# Nanobody substitutions against a DUF771 protein

The target is a DUF771 domain-containing protein from Bacilli.

Target sequence: MVQILEVSVPIQIPENFVLVEKNEYRKLKENELLGSTWDMKDLRRKLKNMSSSSIKSKLLYPNQKFLDVKNGGFVKYPSGRGSDWRFGALKMANYIEENWSELMTKDDGISSKNK

Starting nanobody, numbered sequentially along the chain: QVQLQESGGGLVQPGGSLRLSCAASGFTFDVTVMNWVRQAPGEGREWVSSIDPSGSLTYYADSVKGRFTIARDNVKNTLYLLMDSLKSDDTAVYYCARGGLGPVDDIETYKSWGQGTQVTVSS

In silico complex, binder last:
């Protein structure tokens, strides 16, 4: 059991800063992406210029059915030559965060070990 | 820290109904495929149902199609399984699971699992 000592200390907020609740801070950061649309160049930049091919095979096509805007998702898949990818920035950013480890640990196909 | 907590299991007669719930926290629920998996006594784990992040696409194992309904509430971060027309073969521990980048019914790709809730169908 951790012993807890309670003290009351006045803390002065520096003039250039404000105190906000954590939930309000999170909402402010999310609002920077809310309504923003990314293209493939934006997405690649967020992924340290991972190749478009790798992004498509690891992130976009495995779950296309539910990512597609046609089915209520946040990814506009190209419909043919000349059409562009579009991504809802907020949901795409959250999707990358939730799947970061899996996205970065893709098996390269050189070897595998049976356990 | 990811947490998945199932509830709503219990004892029910054949033909009865139950609604399972799974409270989720510690991850972004509304961009995650959510899944139900069950494990009958002495059996391996069996995929039951999956639902896409928006709730617009649902998937069911053939053994439960037409009897079970998966749903989600992205405001409350809660996953549901409405089970109707229950049979003795539905007796199992039911798990809520958080999906990864693989196929929805490939349970080996799931990232997190709840503790499970017991459903028992007997007369």
């Amino acid at each position: 059991m951790v012993q807890i000592l309670e003290v009351s200390v006045p803390i002065q907020i520096p003039e250039n800063f404000v105190l906000v609740e954590k939930n309000e801070y999170r909402k402010l950061k999310e609002n920077e992406l809310l309504g923003s649309t990314w293209d493939m160049k934006d997405l690649r930049r967020k992924l340290k210029n991972m190749s478009s091919s790798s992004i498509k095979s690891k992130l976009l096509y495995p779950n296309q059915k539910f990512l597609d805007v046609k089915n209520g998702g946040f990814v506009k898949y190209p419909s043919g030559r000349g059409s562009d990818w579009r991504f809802g920035a907020l949901k795409m950013a959250n999707y990358i965060e939730e799947n970061w480890s899996e996205l970065m640990t893709k098996d390269d196909g050189i070897s595998s070990k049976n356990k | 820290q990811v947490q998945l907590q199932e509830s709503g299991g219990g004892l029910v007669q054949p033909g009865g109904s139950l609604r399972l719930s799974c409270a989720a926290s510690g991850f972004t629920f509304d961009v995650t495929v959510m899944n139900w998996v069950r494990q009958a006594p002495g059996e391996g784990r069996e995929w039951v149902s999956s639902i896409d992040p928006s709730g617009s696409l649902t998937y069911y194992a053939d053994s439960v199609k037409g009897r079970f309904t998966i749903a989600r509430d992205n405001v409350k971060n809660t996953l549901y399984l409405l089970m109707d027309s229950l049979k003795s073969d539905d007796t199992a521990v039911y798990y809520c699971a958080r999906g990864g980048l693989g196929p929805v019914d490939d349970i080996e790709t799931y990232k997190s699992w709840g503790q499970g809730t017991q459903v028992t169908v007997s007369s």

All structures and binding outcomes here are computed predictions, with no affinity measurements behind them.

## 1. T28N, L57N and L101P

This candidate underperforms the starting nanobody, its parent, in silico. In the parent, T28 hydrogen-bonds to target E98, L57 rests against target K65, F66 and N71, and the L101 backbone bonds to target E102. Proline lacks a backbone NH and asparagine is less hydrophobic than leucine, but the candidate cannot be placed reliably, and no single substitution can be blamed.

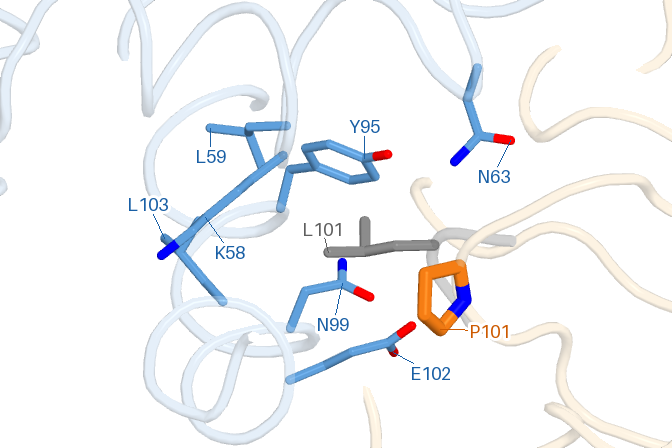
L101P overlaid on the parent's pose near target Y95, N99 and E102, with the old side chain gray, the new one orange and target residues blue. Each close-up shows one of several predicted models, with close polar atoms joined by dashes; the text counts only contacts that most of the models share.

## 2. L101D

L101D alone is predicted to weaken binding. The parent's leucine, in CDR3, lies against target N99 and E102. The candidate's binding geometry is uncertain, but putting a negative charge beside a glutamate is plausibly unfavorable.

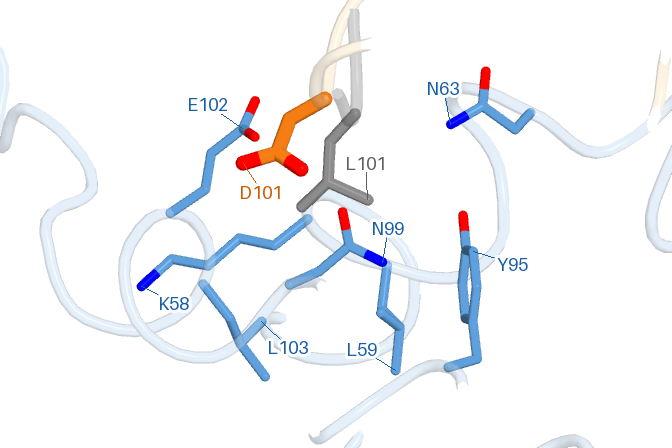
L101D overlaid on the parent's pose, among target L59, N99, E102 and L103.

## 3. S56N, R98Y and G100L

By the score, this combination is inferior. In the parent, R98 forms a salt bridge with target E98, S56 bonds to the target N71 backbone, and G100 grazes target N63, N99 and E102. Tyrosine cannot keep the salt bridge and leucine may crowd the loop, though without a dependable model of the complex the cause stays open.

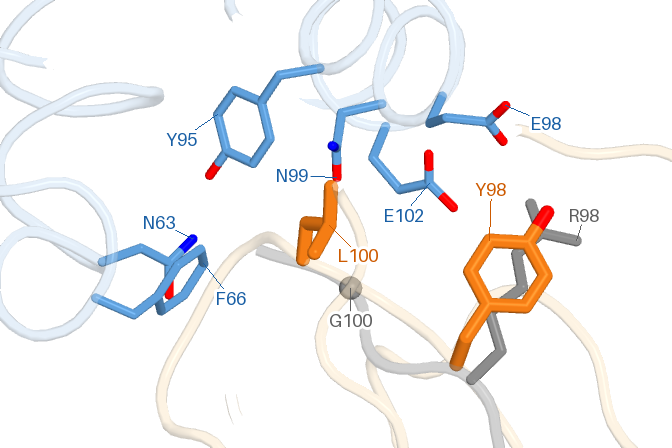
G100L and R98Y near target N63, E98, N99 and E102.

## 4. D52K

D52K is predicted to diminish binding. The original aspartate, in CDR2, sits against target F66. No trustworthy arrangement emerges for the lysine candidate, whose longer, oppositely charged side chain may fit poorly there.

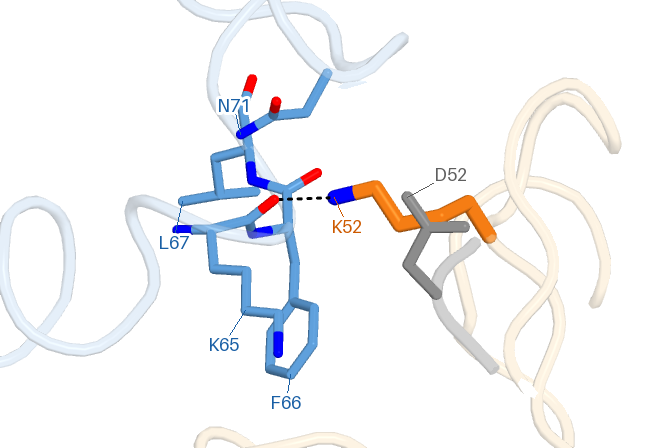
D52K beside target K65, F66, L67 and N71.

## 5. P53F

P53F is predicted to boost binding, and this candidate becomes the parent. Proline contacts only target F66, whereas phenylalanine also reaches target L67, F74 and Y95. The gain probably comes from covering this hydrophobic, largely aromatic patch with a ring big enough to span it.

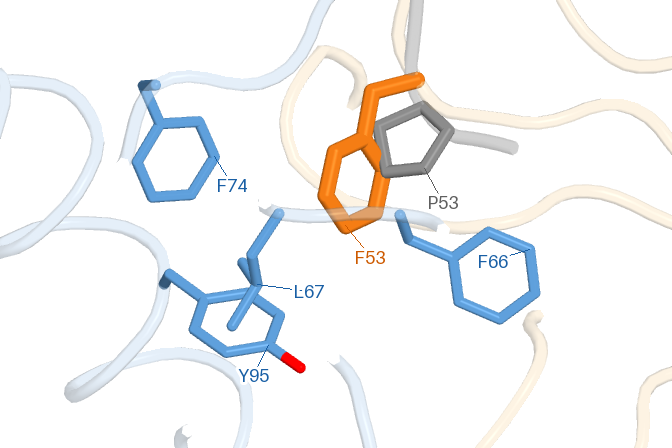
P53F with target F66, L67, F74 and Y95.

## 6. D52N, S56G and D106E

Together these leave predicted binding about level, and the parent stays. N52 keeps the contact with target F66 and adds a hydrogen bond to the target N71 backbone. G56 gives up serine's marginal contact with target N71 and G72, while the binder's E106 merely brushes target K113. The added bond brings no evident net benefit in this combination.

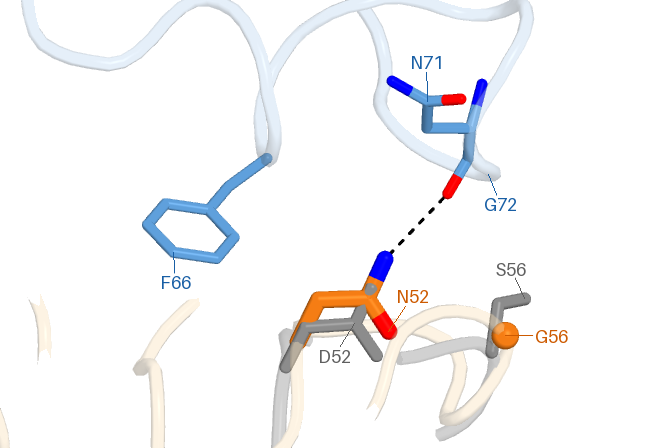
D52N and S56G near target F66, N71 and G72.

## 7. D52N, S56G and Y59A

This candidate greatly outperforms the parent in silico, and all three substitutions are carried forward. N52 bonds to the backbone of target F66 and N71, consistent with an amide donating hydrogen bonds where aspartate cannot. G56 skims target N71, and A59, like the tyrosine before it, touches target F66.

Nearby, binder S50 and L57 gain contact with target F66, and binder S54 bonds to the target G72 backbone. Binder V31 loses target F74, and binder F53 loses target F66. Comparison with candidate 6 suggests that removing the bulky tyrosine lets CDR2 settle more closely, although Y59A is never tested alone.

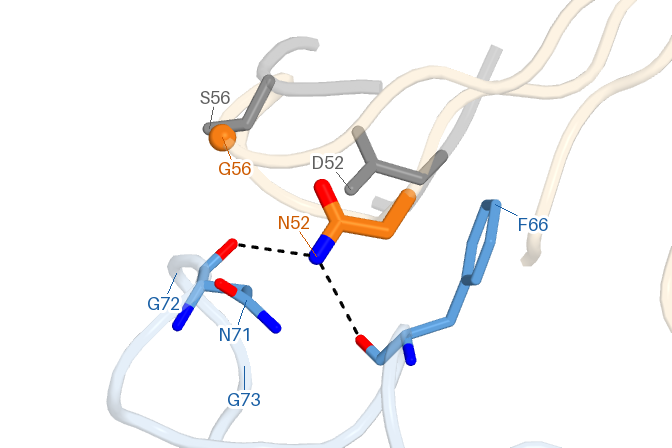
D52N and S56G with target F66, N71, G72 and G73.

## 8. G56L

G56L is predicted to weaken binding sharply. Leucine makes fuller contact with target N71 than glycine does and reaches target G72, but binder N52 loses its bond to the target F66 backbone. Glycine may permit a turn that positions N52, which would make the extra packing a poor trade.

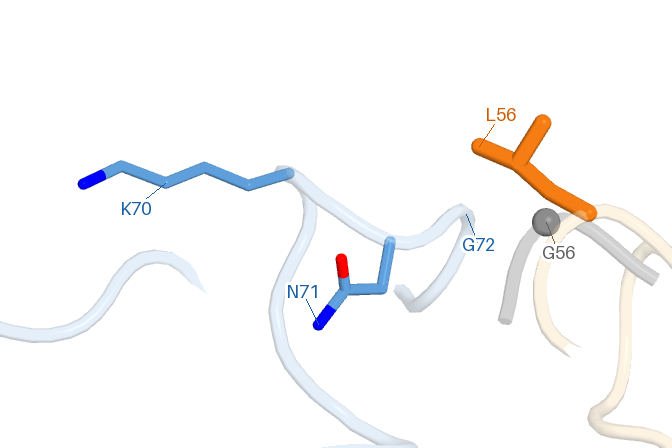
G56L beside target K70, N71 and G72.

## 9. L101H

With L101H, the candidate is far inferior by the score. Leucine nestles among target Y95, N99, E102 and L103, with a backbone bond to E102. Histidine loses target E102, reaches target P62, and hydrogen-bonds to target Y95 and the backbone of target K58 and L59. These new bonds may not repay the cost of burying a polar ring and giving up the original anchor.

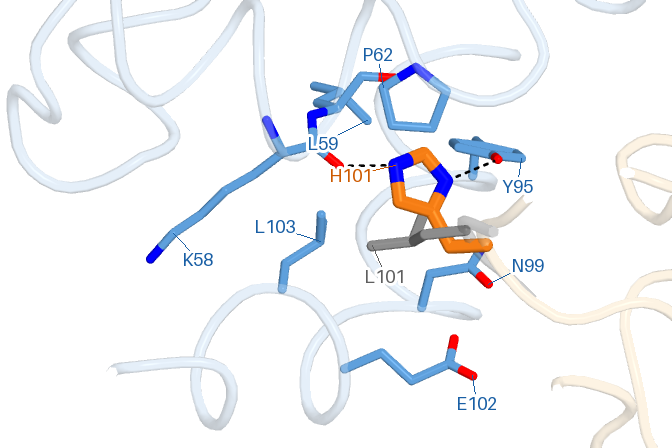
L101H among target K58, L59, P62, Y95 and E102.

## 10. V33I

V33I is predicted to strengthen binding and joins the parent. This CDR1 residue keeps its contact with target F66 and, being one carbon larger, also reaches target N63. Binder L101 meanwhile gains contact with target L59 and a backbone bond to target K106, suggesting that filling a small gap helps seat CDR3 as well.

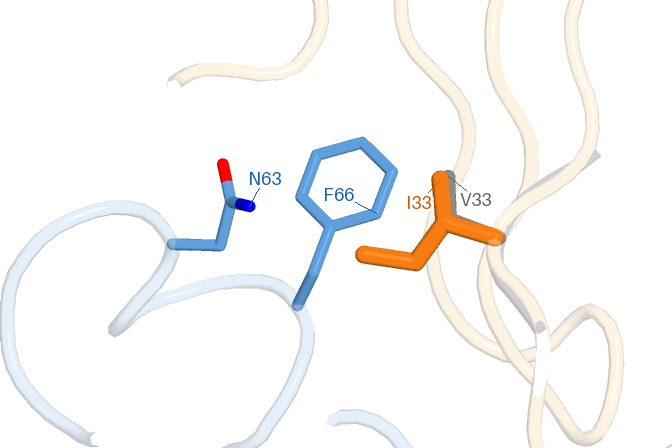
V33I next to target N63 and F66.

## 11. L101F

In silico, L101F underperforms by a wide margin. Phenylalanine touches much the same surface as leucine, including target L59, Y95 and L103, but the backbone bonds to target E102 and K106 disappear. The larger, rigid ring probably displaces the loop, so hydrophobicity alone seems insufficient here.

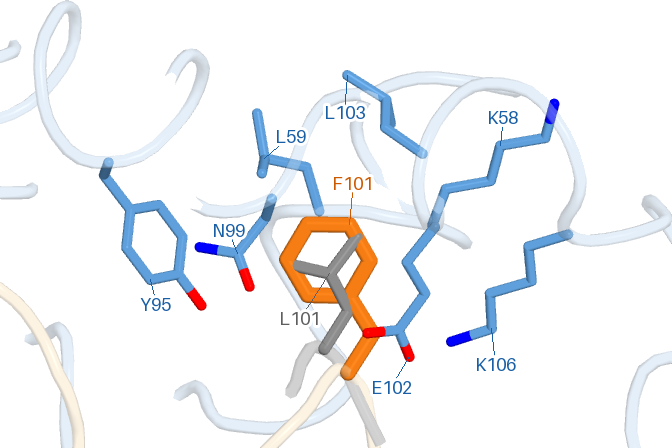
L101F among target L59, Y95, E102, L103 and K106.

## 12. S50Y

S50Y is predicted to diminish binding. Tyrosine retains serine's contact with target F66 and adds a hydrogen bond to target K65, while binder T28 and F53 also gain contacts. However, binder I33 loses target N63, A59 loses target F66, and L101 loses its bond to target K106. The added bulk seems to unsettle the surrounding fit.

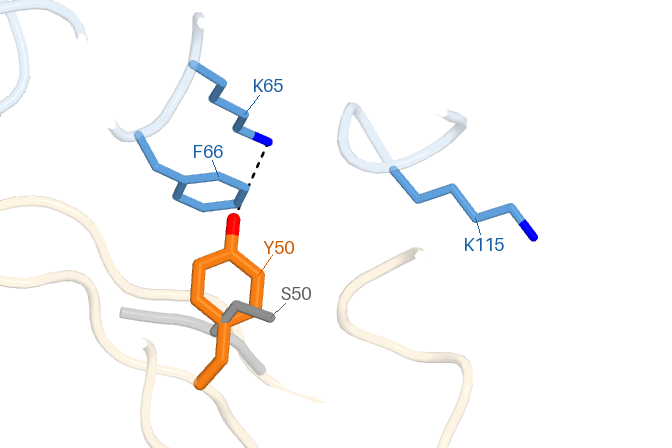
S50Y near target K65, F66 and K115.

## 13. N52H

The N52H candidate is markedly inferior by the score. Histidine still meets target F66 but lacks asparagine's bonds to the backbone of target F66 and N71. Also gone are the bond from binder S54 to target G72 and the salt bridge from binder D30 to target K91. The compact amide appears to help align the interface well beyond its own position.

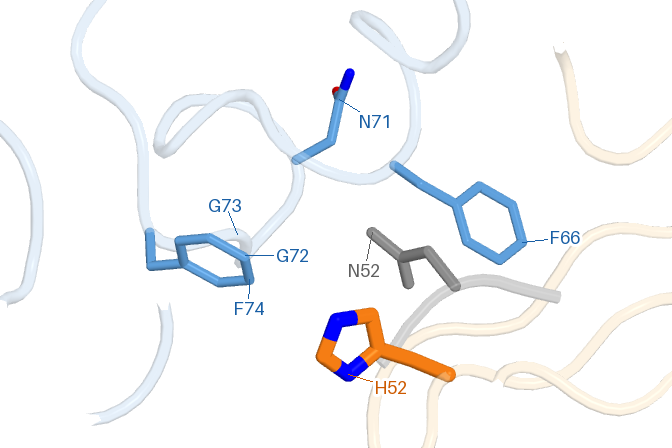
N52H with target F66, N71, G72 and F74.

## 14. G100M

A large drop in predicted binding follows G100M. Glycine has only glancing contacts, whereas methionine leans on target E102 and makes a backbone bond to target N63. In exchange, binder L101 and V104 lose their backbone bonds to target E102 and N63, respectively, and binder A59 leaves target F66. A large side chain here probably distorts CDR3.

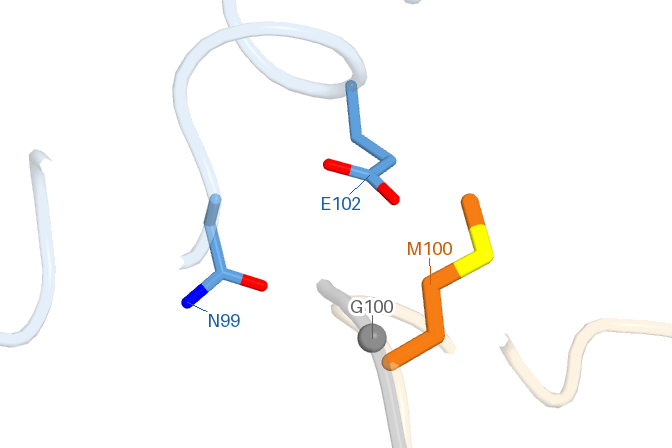
G100M beside target N99 and E102.

## 15. G102N

G102N roughly ties the parent in silico and is not kept. Asparagine preserves glycine's backbone bond to target N63 and adds hydrogen bonds to target E102 and K106, while binder A59 loses target F66. The new bonds may do little more than replace bonds to water.

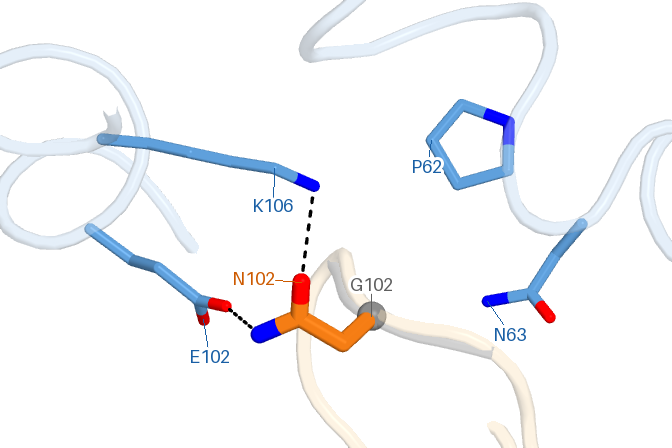
G102N near target P62, N63, E102 and K106.

## 16. V31I, S50G and F53N

Predicted binding is essentially unchanged by this trio, so the parent stands. I31 adds target F74 and E98 to valine's contacts with target K91, N94 and Y95. N53 keeps target F74 but gives up target L67 and Y95, and G50 has only faint contact with target F66. Gains at binder position 31 may offset the losses, but the effects cannot be separated.

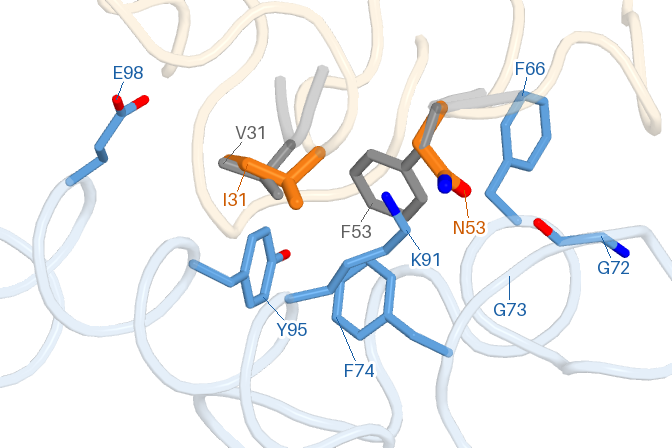
V31I and F53N with target F66, F74, K91, Y95 and E98.

## 17. S50L

S50L underperforms the parent in silico. Leucine contacts target F66 as serine does, yet binder I33 loses target N63 and binder A59 loses target F66, just as with S50Y. The backbone bond from binder G102 also switches from target N63 to target E102. Similar losses with two different large side chains suggest limited room.

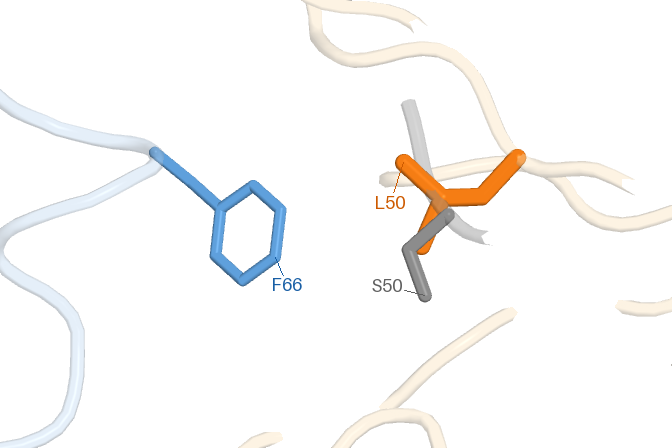
S50L against target F66.

## 18. I33L

By the score, I33L is on a par with the parent, which keeps isoleucine. Leucine reaches the same target residues, N63 and F66, although binder A59 slips away from target F66. Size and hydrophobicity seem to matter more here than where the side chain branches.

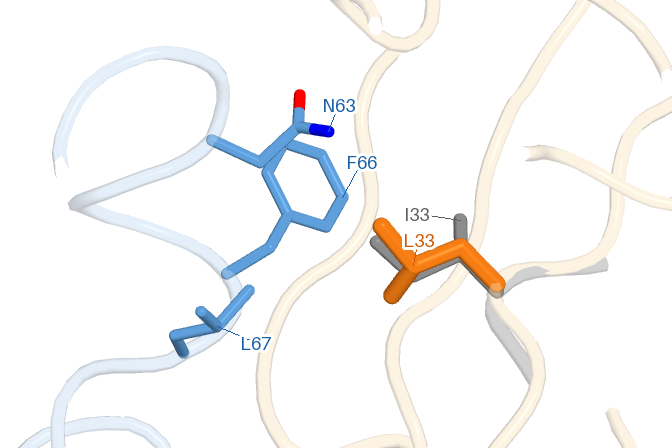
I33L near target N63, F66 and L67.

## 19. N52D, F53P and V104P

This set is predicted to weaken binding severely. D52 lacks asparagine's bonds to the target backbone, P53 only grazes the hydrophobic patch that phenylalanine covers, and P104, having no backbone NH, loses valine's bond to target N63. The reversal at binder position 53 agrees with candidate 5, but all three substitutions could contribute.

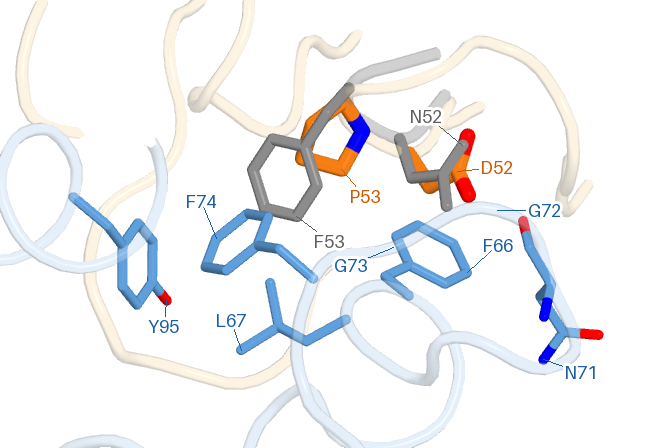
F53P and N52D with target F66, L67, N71, F74 and Y95.

## The resulting design and what the target favors

The best design is candidate 10, which carries V33I, D52N, P53F, S56G and Y59A. It far outperforms the starting nanobody in silico, and its interface is modelled with confidence.

Final sequence: QVQLQESGGGLVQPGGSLRLSCAASGFTFDVTIMNWVRQAPGEGREWVSSINFSGGLTAYADSVKGRFTIARDNVKNTLYLLMDSLKSDDTAVYYCARGGLGPVDDIETYKSWGQGTQVTVSS

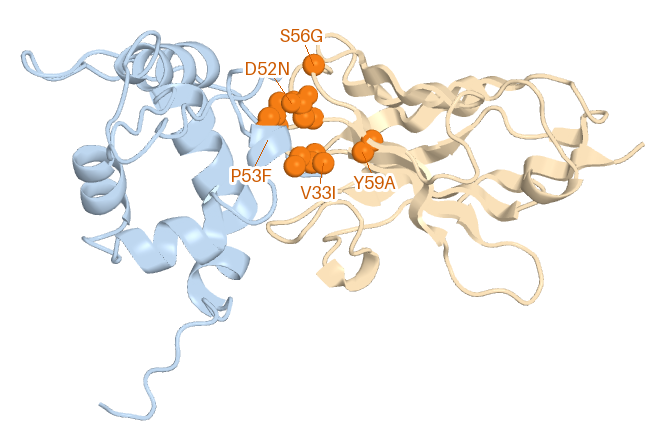
The whole final complex, with the target pale blue, the binder pale orange and side chains that differ from the start as orange spheres.

The predictions favor a close fit around target F66, made by binder I33, S50, N52, L57, A59 and V104. Binder position 33 suits a medium aliphatic side chain, either isoleucine or leucine. Position 52 favors asparagine, which can donate hydrogen bonds to the target backbone. At position 53, phenylalanine is preferred to proline and covers target L67, F74 and Y95, though asparagine is tolerated alongside V31I and S50G.

In CDR3, the predictions favor leucine at 101, which fits against target L59, Y95 and L103 while its backbone bonds to target E102 and K106. Aspartate, histidine and phenylalanine all fare worse there. The best model also has salt bridges from binder D30 to target K91 and from binder R98 to target E98, plus hydrogen bonds from binder T28 and K111 to target E98, although none of these is tested in isolation.

The main thing to avoid is bulk where the binder is small: the predictions favor serine at 50, glycine at 56 and 100, and probably alanine at 59. Extra contacts are no guarantee of better predicted binding, especially when they cost existing backbone hydrogen bonds.